User: The target is the conjugal transfer protein TraJ from Enterobacterales.

Target sequence: MVIIDPIRMEILHKVFPEVNDAQVEVFTLFAFGMTVREISDYRNTKPQAVYKTLKELCTQYGAPSNEALKTLYITRLALHSFLDLRIELLPEL

Starting nanobody, numbered sequentially along the chain: QVQLQESGGGLVQAGGSLRLSCAASGSISGVLNMTWYRQAPGKQREWVATMFAFGLAVYASSVEGRFTLSRDNAKNTVYLQMNSLKPEDTAVYYCNLKTLSGEYWGQGTQVTVSS

A model of the two together, with the target as the first chain:
Amino acid sequence: MVIIDPIRMEILHKVFPEVNDAQVEVFTLFAFGMTVREISDYRNTKPQAVYKTLKELCTQYGAPSNEALKTLYITRLALHSFLDLRIELLPEL
Amino acid sequence: QVQLQESGGGLVQAGGSLRLSCAASGSISGVLNMTWYRQAPGKQREWVATMFAFGLAVYASSVEGRFTLSRDNAKNTVYLQMNSLKPEDTAVYYCNLKTLSGEYWGQGTQVTVSS
Repeated sequence: MVIIDPIRMEILHKVFPEVNDAQVEVFTLFAFGMTVREISDYRNTKPQAVYKTLKELCTQYGAPSNEALKTLYITRLALHSFLDLRIELLPEL
Repeated sequence: QVQLQESGGGLVQAGGSLRLSCAASGSISGVLNMTWYRQAPGKQREWVATMFAFGLAVYASSVEGRFTLSRDNAKNTVYLQMNSLKPEDTAVYYCNLKTLSGEYWGQGTQVTVSS
């Protein structure tokens, strides 16, 4: 199941080009405050699959913990929006 | 300091509808999401639905298709429209706000669905 529409997914992959759709969805849900159990319920997967994805993200971005991923996500998204001035990057939308 | 006020609970017959409101007041910044949970007597608290700061909503499988989240940013309020209510939806419904600096809970509103 895909929570994020194709337009938002494209933007997220510009911010996080290192990850696939499933990883970025889990990353987004976790960064915006869902628990691992809530994410697993929503995605209809086991919590172990969510923890595995979070571990992969920690490895990819050099984060020392799952909680550090939340700060990394929000900071990188905010910096991208600030530096790119939002509208200029999406003229065909 | 953030305060949450739930409203809209009550008694309704099965198949009926209710709309819950969760209004946030106080020093609100850094919002991540607003979530509805519910708890029936003798049971653990259950996740119902989450409205993210970026405007998207996700639902537990038990309520998807029947419950809909919406929000009014001018009022700092999230609504839970509950349709096709079942006796199994009977619970105290709690609003939860997560921010970058803290987590806040309302006192809850009772929803009772009679058959």

Expert: Every structure and binding change discussed here comes from computational prediction, not from measurement.

User: What does L32V/F52V do in the nanobody?

Expert: It is expected to reduce affinity. In CDR1, V32 still rests against the target's F32, as leucine does. In CDR2, F52 reaches the target's L29, F32 and M34, but the smaller valine keeps only F32. The binder's T50 and A53 pick up packing, while its Y37 and K98 lose some. Thinner hydrophobic coverage may be the cost, though the mutations cannot be judged separately. The starting design remains the baseline.

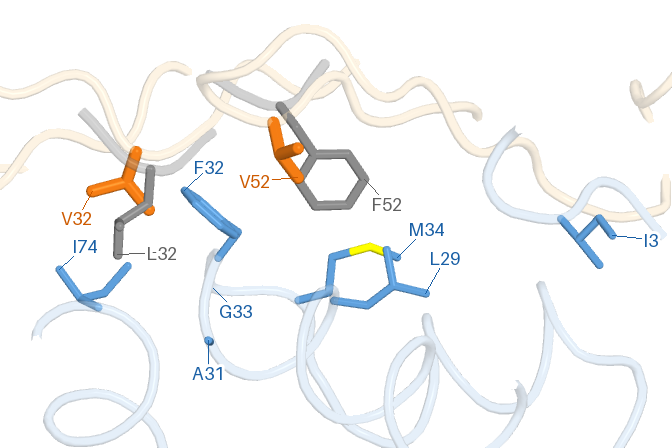
L32V/F52V near the target's L29, F32 and M34, with old side chains in gray, new ones in orange and target residues in blue. These views use one predicted model apiece and draw its polar contacts as dashes; the text counts only contacts that most of the models share.

User: What about F52W/V58W?

Expert: The pair brings a large predicted loss, with no reliable bound structure. In the baseline, both CDR2 residues touch the target's M34, and V58 also meets the target's I3 and Y42. Two tryptophans may be too bulky for that shared surface.

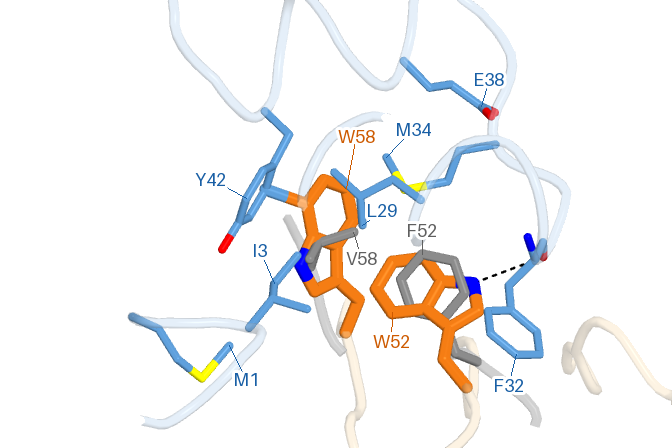
F52W/V58W with the target's I3, L29, F32, M34 and Y42.

User: How does F54M/L56E fare?

Expert: Predicted binding is sharply reduced, and the nanobody cannot be placed with confidence. In the baseline's CDR2, F54 lies against the target's T28 and F32, and L56 against its I3. Putting a charge beside that isoleucine could be costly, but this variant does not show which mutation is responsible.

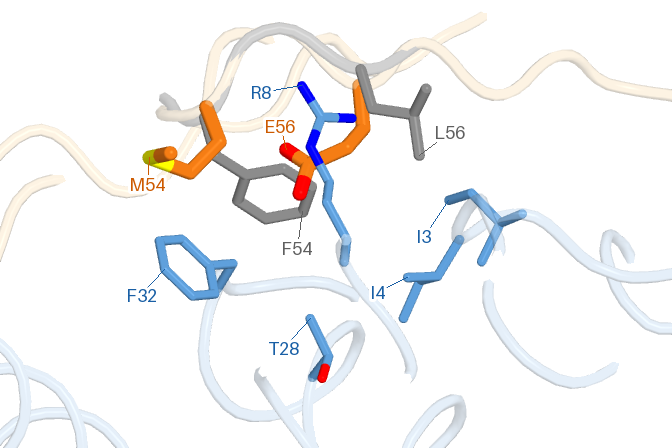
F54M/L56E overlaid on the baseline's pose, near the target's I3, T28 and F32.

User: And F52I by itself?

Expert: This mutation is expected to enhance affinity. I52 keeps the target's F32 and M34 while giving up L29. Around it, the binder's T50 now meets the target's M34, A53 meets F32, and F54 reaches R8. A compact hydrophobic side chain may let the rest of CDR2 settle closer. This variant becomes the baseline.

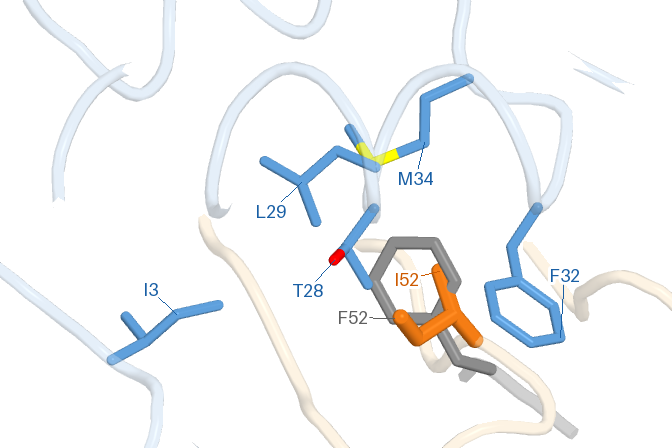
F52I beside the target's L29, F32 and M34.

User: What happens with A57D?

Expert: Predicted binding is essentially unchanged. This CDR2 position only grazes the target's I3 as either alanine or aspartate, so the charge probably has little to interact with. The binder's I52 gains contact with the target's L29 without evident benefit, and the baseline keeps A57.

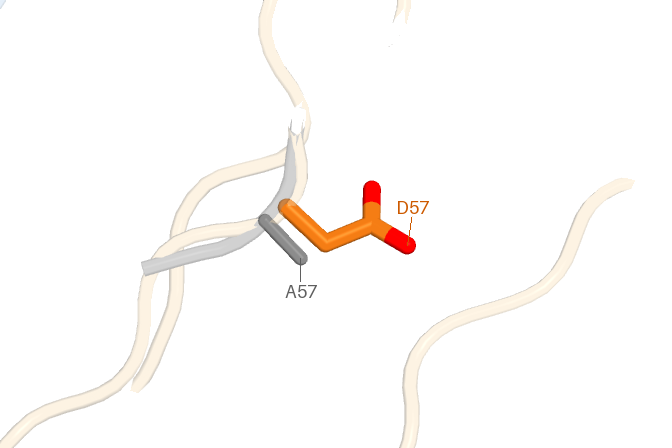
A57D, with no target residue near enough to be drawn.

User: What does F54M do alone on this baseline?

Expert: It is predicted to stabilize the complex. F54 packs against the target's R8, L12, T28 and F32. Methionine lets go of L12, keeps the others, and forms a hydrogen bond from its backbone to R8. The binder's I52 also reaches the target's L29. A flexible hydrophobic chain may fit here more easily than a rigid ring.

F54M joins the baseline. That casts suspicion on L56E in the earlier pair, although that variant also had a different residue at 52.

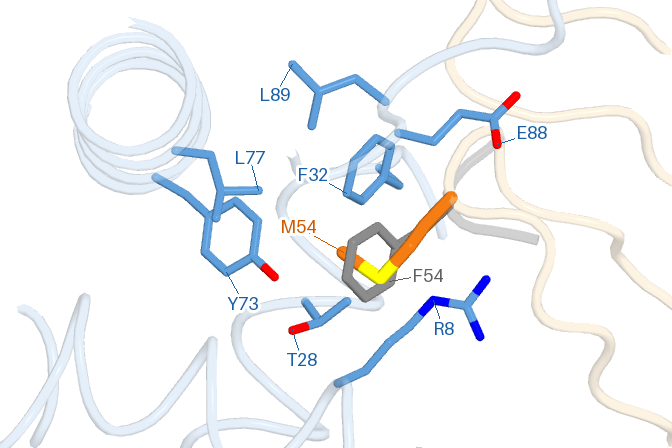
F54M among the target's R8, T28, F32 and L89.

User: Next, L32G?

Expert: Expected affinity falls steeply, and no dependable pose emerges. The binder's L32 covers part of the target's F32. Glycine removes that side chain and may also loosen CDR1, either of which could weaken the hold on the aromatic ring.

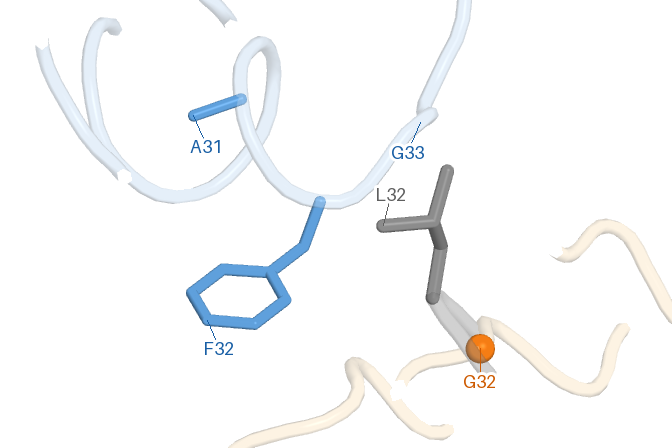
L32G superimposed on the baseline's pose, beside the target's A31, F32 and G33.

User: How about I52M?

Expert: The result is a large predicted loss. Methionine retains the target's L29 and F32 but no longer touches its M34. Isoleucine's stiffer, branched shape may fill this spot better, though the contact change alone hardly explains so large a drop.

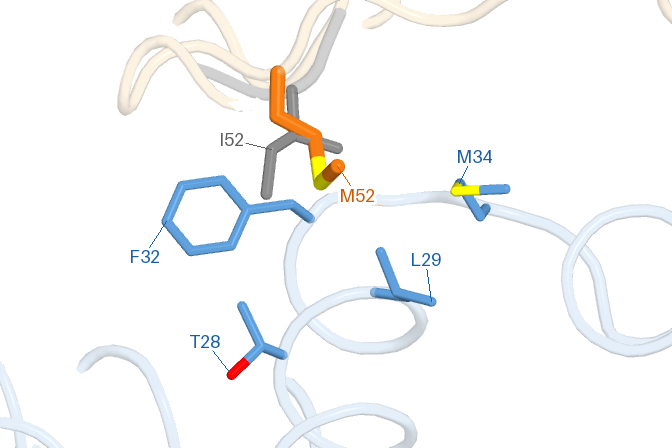
I52M next to the target's L29, F32 and M34.

User: What is the effect of T50N?

Expert: It is predicted to destabilize the complex severely, leaving the binding mode uncertain. The binder's T50, in CDR2, packs against the target's M34. Asparagine lacks threonine's methyl group and brings a polar amide, which probably suits a methionine neighbor poorly.

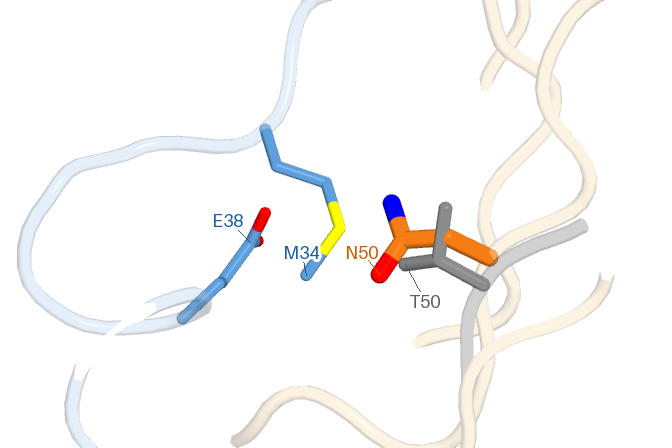
T50N with the target's M34 and E38.

User: And N33Y/A53I?

Expert: Together they are expected to reduce affinity greatly, and no convincing complex forms in the model. In the baseline, N33 in CDR1 hydrogen-bonds to the backbone of the target's F32, and A53 in CDR2 packs against the same residue. Both replacements are larger, so crowding or a lost hydrogen bond could be at work.

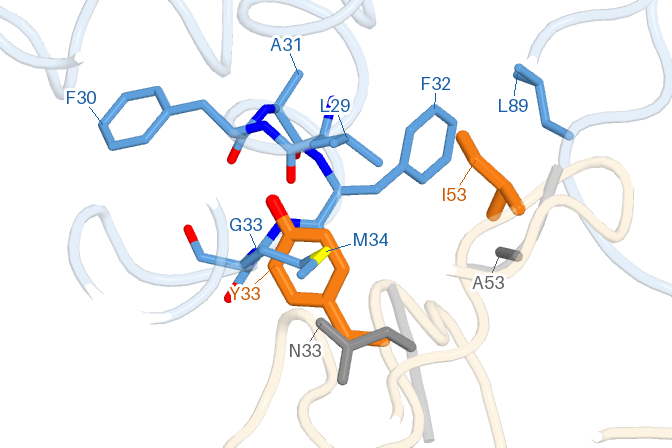
N33Y/A53I placed on the baseline's pose, around the target's F32, G33 and M34.

User: What about N33K alone?

Expert: Predicted binding drops sharply, with no trustworthy pose. Lysine can donate hydrogen bonds, but it is much longer than asparagine and is charged. The bond to the backbone of the target's F32 plausibly depends on a short, neutral side chain.

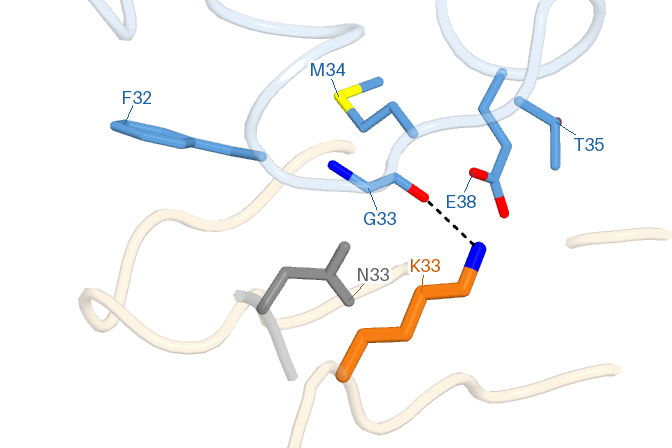
N33K near the target's F32, G33 and E38.

User: How does A53V/K98Q turn out?

Expert: It gives a large predicted loss, and the nanobody's placement is unresolved. In the baseline, K98 in CDR3 hydrogen-bonds to the backbone of the target's G33, which the shorter, neutral glutamine may fail to do. Valine also adds bulk where A53 meets the target's F32. Either change could contribute.

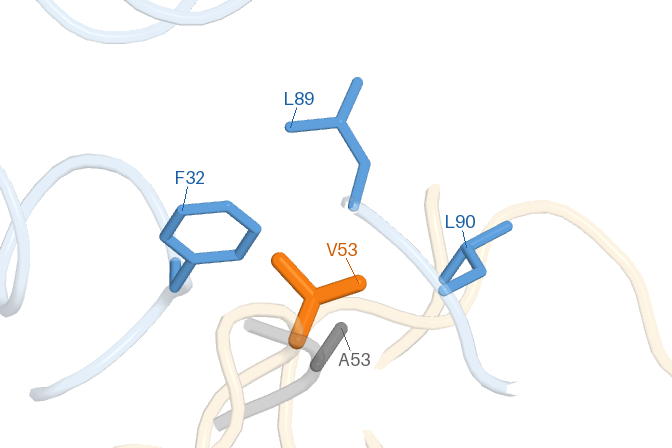
A53V from the A53V/K98Q variant, laid over the baseline's pose near the target's F32, L89 and L90.

User: What does A53L do?

Expert: Leucine here is expected to reduce affinity. It still touches the target's F32, but the binder's L56 loses the target's I3. The extra bulk may shift CDR2 enough to disturb packing farther along the loop.

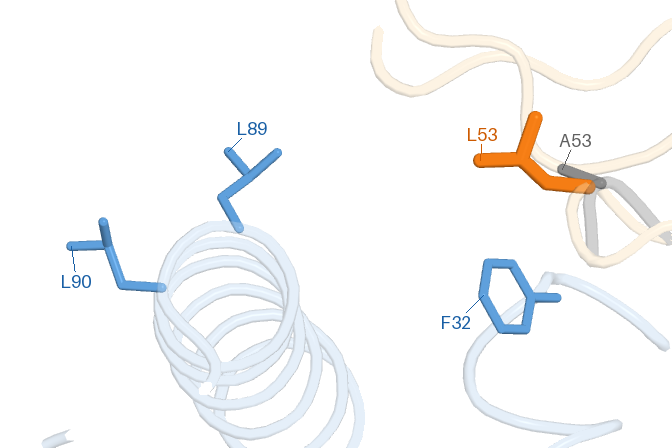
A53L beside the target's F32, L89 and L90.

User: And A53V on its own?

Expert: Predicted binding is reduced. V53 keeps contact with the target's F32, while the binder's neighboring M54 loses its packing against the target's R8 and T28. As with leucine, a larger residue seems to displace its neighbors. The loss is milder than with A53V/K98Q, which suggests that K98Q does additional harm in that pair. The baseline keeps A53.

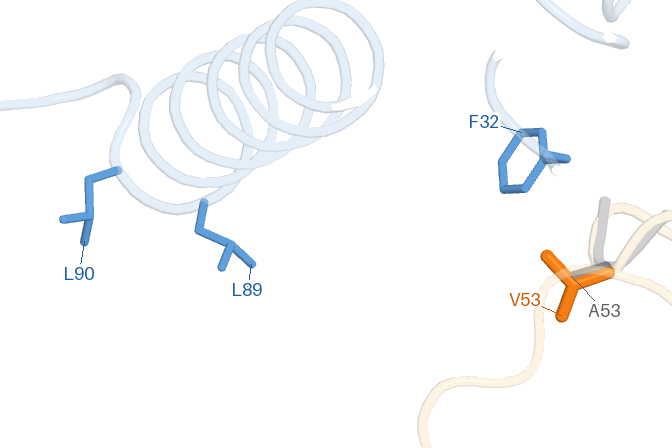
A53V with the target's F32, L89 and L90.

User: What comes of Y59L/T99S?

Expert: The pair yields a predicted gain. Position 59 in CDR2 only brushes the target's Y42 before and after, and position 99 in CDR3 has no consistent target contact. The binder's V58 even loses the target's I3. The contacts do not explain the improvement, and neither mutation can be credited alone. Both enter the baseline.

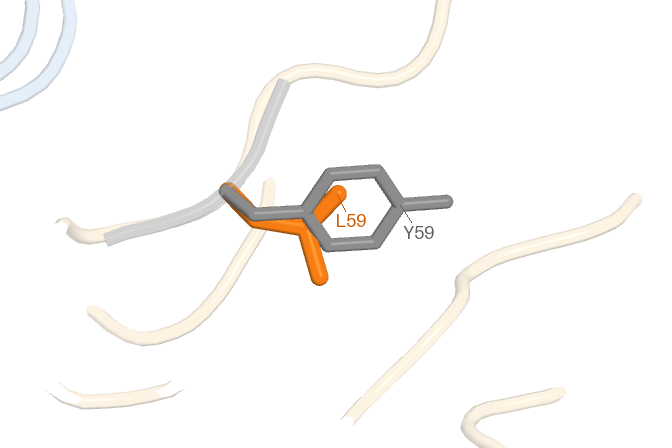
Y59L from the Y59L/T99S variant, with no target residue close enough to show.

User: What if I52F restores the original residue?

Expert: That is predicted to destabilize the complex greatly. I52 sits against the target's F32 and M34, whereas the phenylalanine variant has no reliable pose. The starting design does accommodate F52, so the mutations adopted since then may leave less room for the ring.

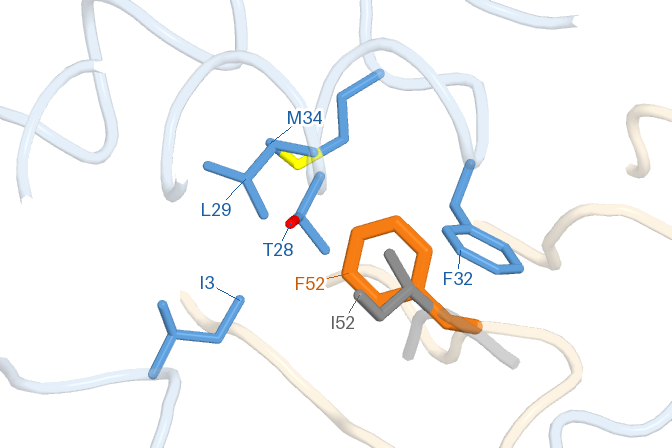
I52F near the target's L29, F32 and M34.

User: How about L56I?

Expert: No real change in affinity is expected. Both side chains pack against the target's I3 and I4, suggesting that this patch accepts either shape of hydrophobic residue. The baseline keeps L56.

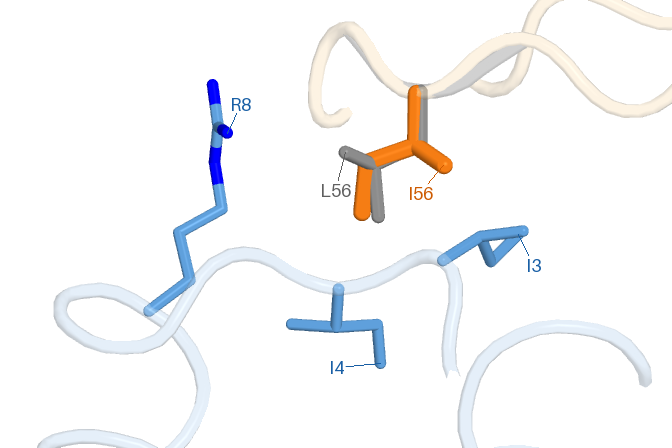
L56I alongside the target's I3, I4 and R8.

User: And M54E?

Expert: Predicted binding is greatly reduced. Glutamate forms a salt bridge with the target's R8 and still touches F32, but the backbone hydrogen bond to R8 disappears, along with packing against the target's T28 and L89. The binder's Y37 regains packing against the target's E38. The salt bridge apparently cannot make up for the lost contacts and the cost of placing a charge among nonpolar groups.

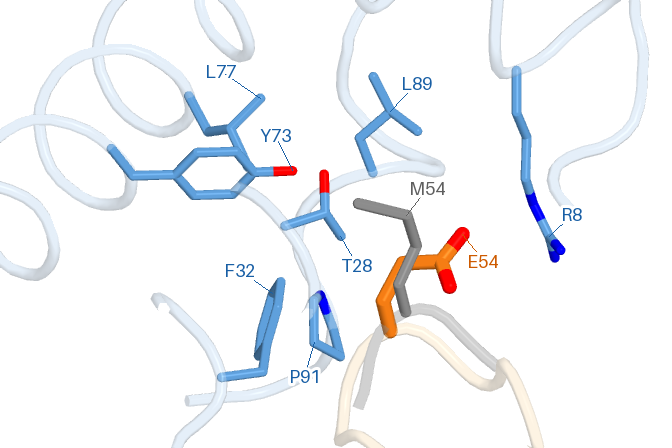
M54E among the target's R8, T28, F32 and L89.

User: Which design is best overall?

Expert: It is the variant carrying F52I/F54M/Y59L/T99S, with a confidently modelled interface and far better predicted binding than the start.

Final sequence: QVQLQESGGGLVQAGGSLRLSCAASGSISGVLNMTWYRQAPGKQREWVATMIAMGLAVLASSVEGRFTLSRDNAKNTVYLQMNSLKPEDTAVYYCNLKSLSGEYWGQGTQVTVSS

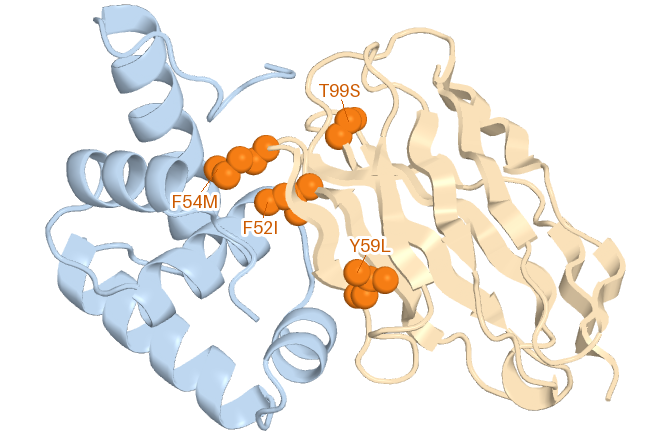
The final complex, with the target in pale blue, the binder in pale orange and side chains that differ from the start as orange spheres.

User: What does this target want from a binder?

Expert: The predictions favor close hydrophobic packing around the target's F32 and M34, carried largely by CDR2. Among the binder residues tried, that means isoleucine at 52, a small alanine at 53, threonine at 50 and a flexible methionine at 54, which also reaches the target's R8, T28 and L89. The binder's L32 adds cover for the target's F32, and either leucine or isoleucine at 56 suits the target's I3 and I4.

They also favor keeping the binder's N33 and K98, which hydrogen-bond to the target backbone at F32 and G33. The binder's L59 and S99 are favored as a pair, for reasons that remain unclear.

The framework contributes too, although no variant tests it. The binder's W47 packs against the target's M34, E38, D41 and Y42, its Y37 and S61 hydrogen-bond to the target's E38 and D41 respectively, and its K75 forms a salt bridge with the target's E92.

On the binder, the predictions argue against aromatic residues or methionine at 52, extra bulk at 53, glycine at 32, long side chains at 33 and asparagine at 50. They also disfavor glutamate at 54, even though it offers a salt bridge.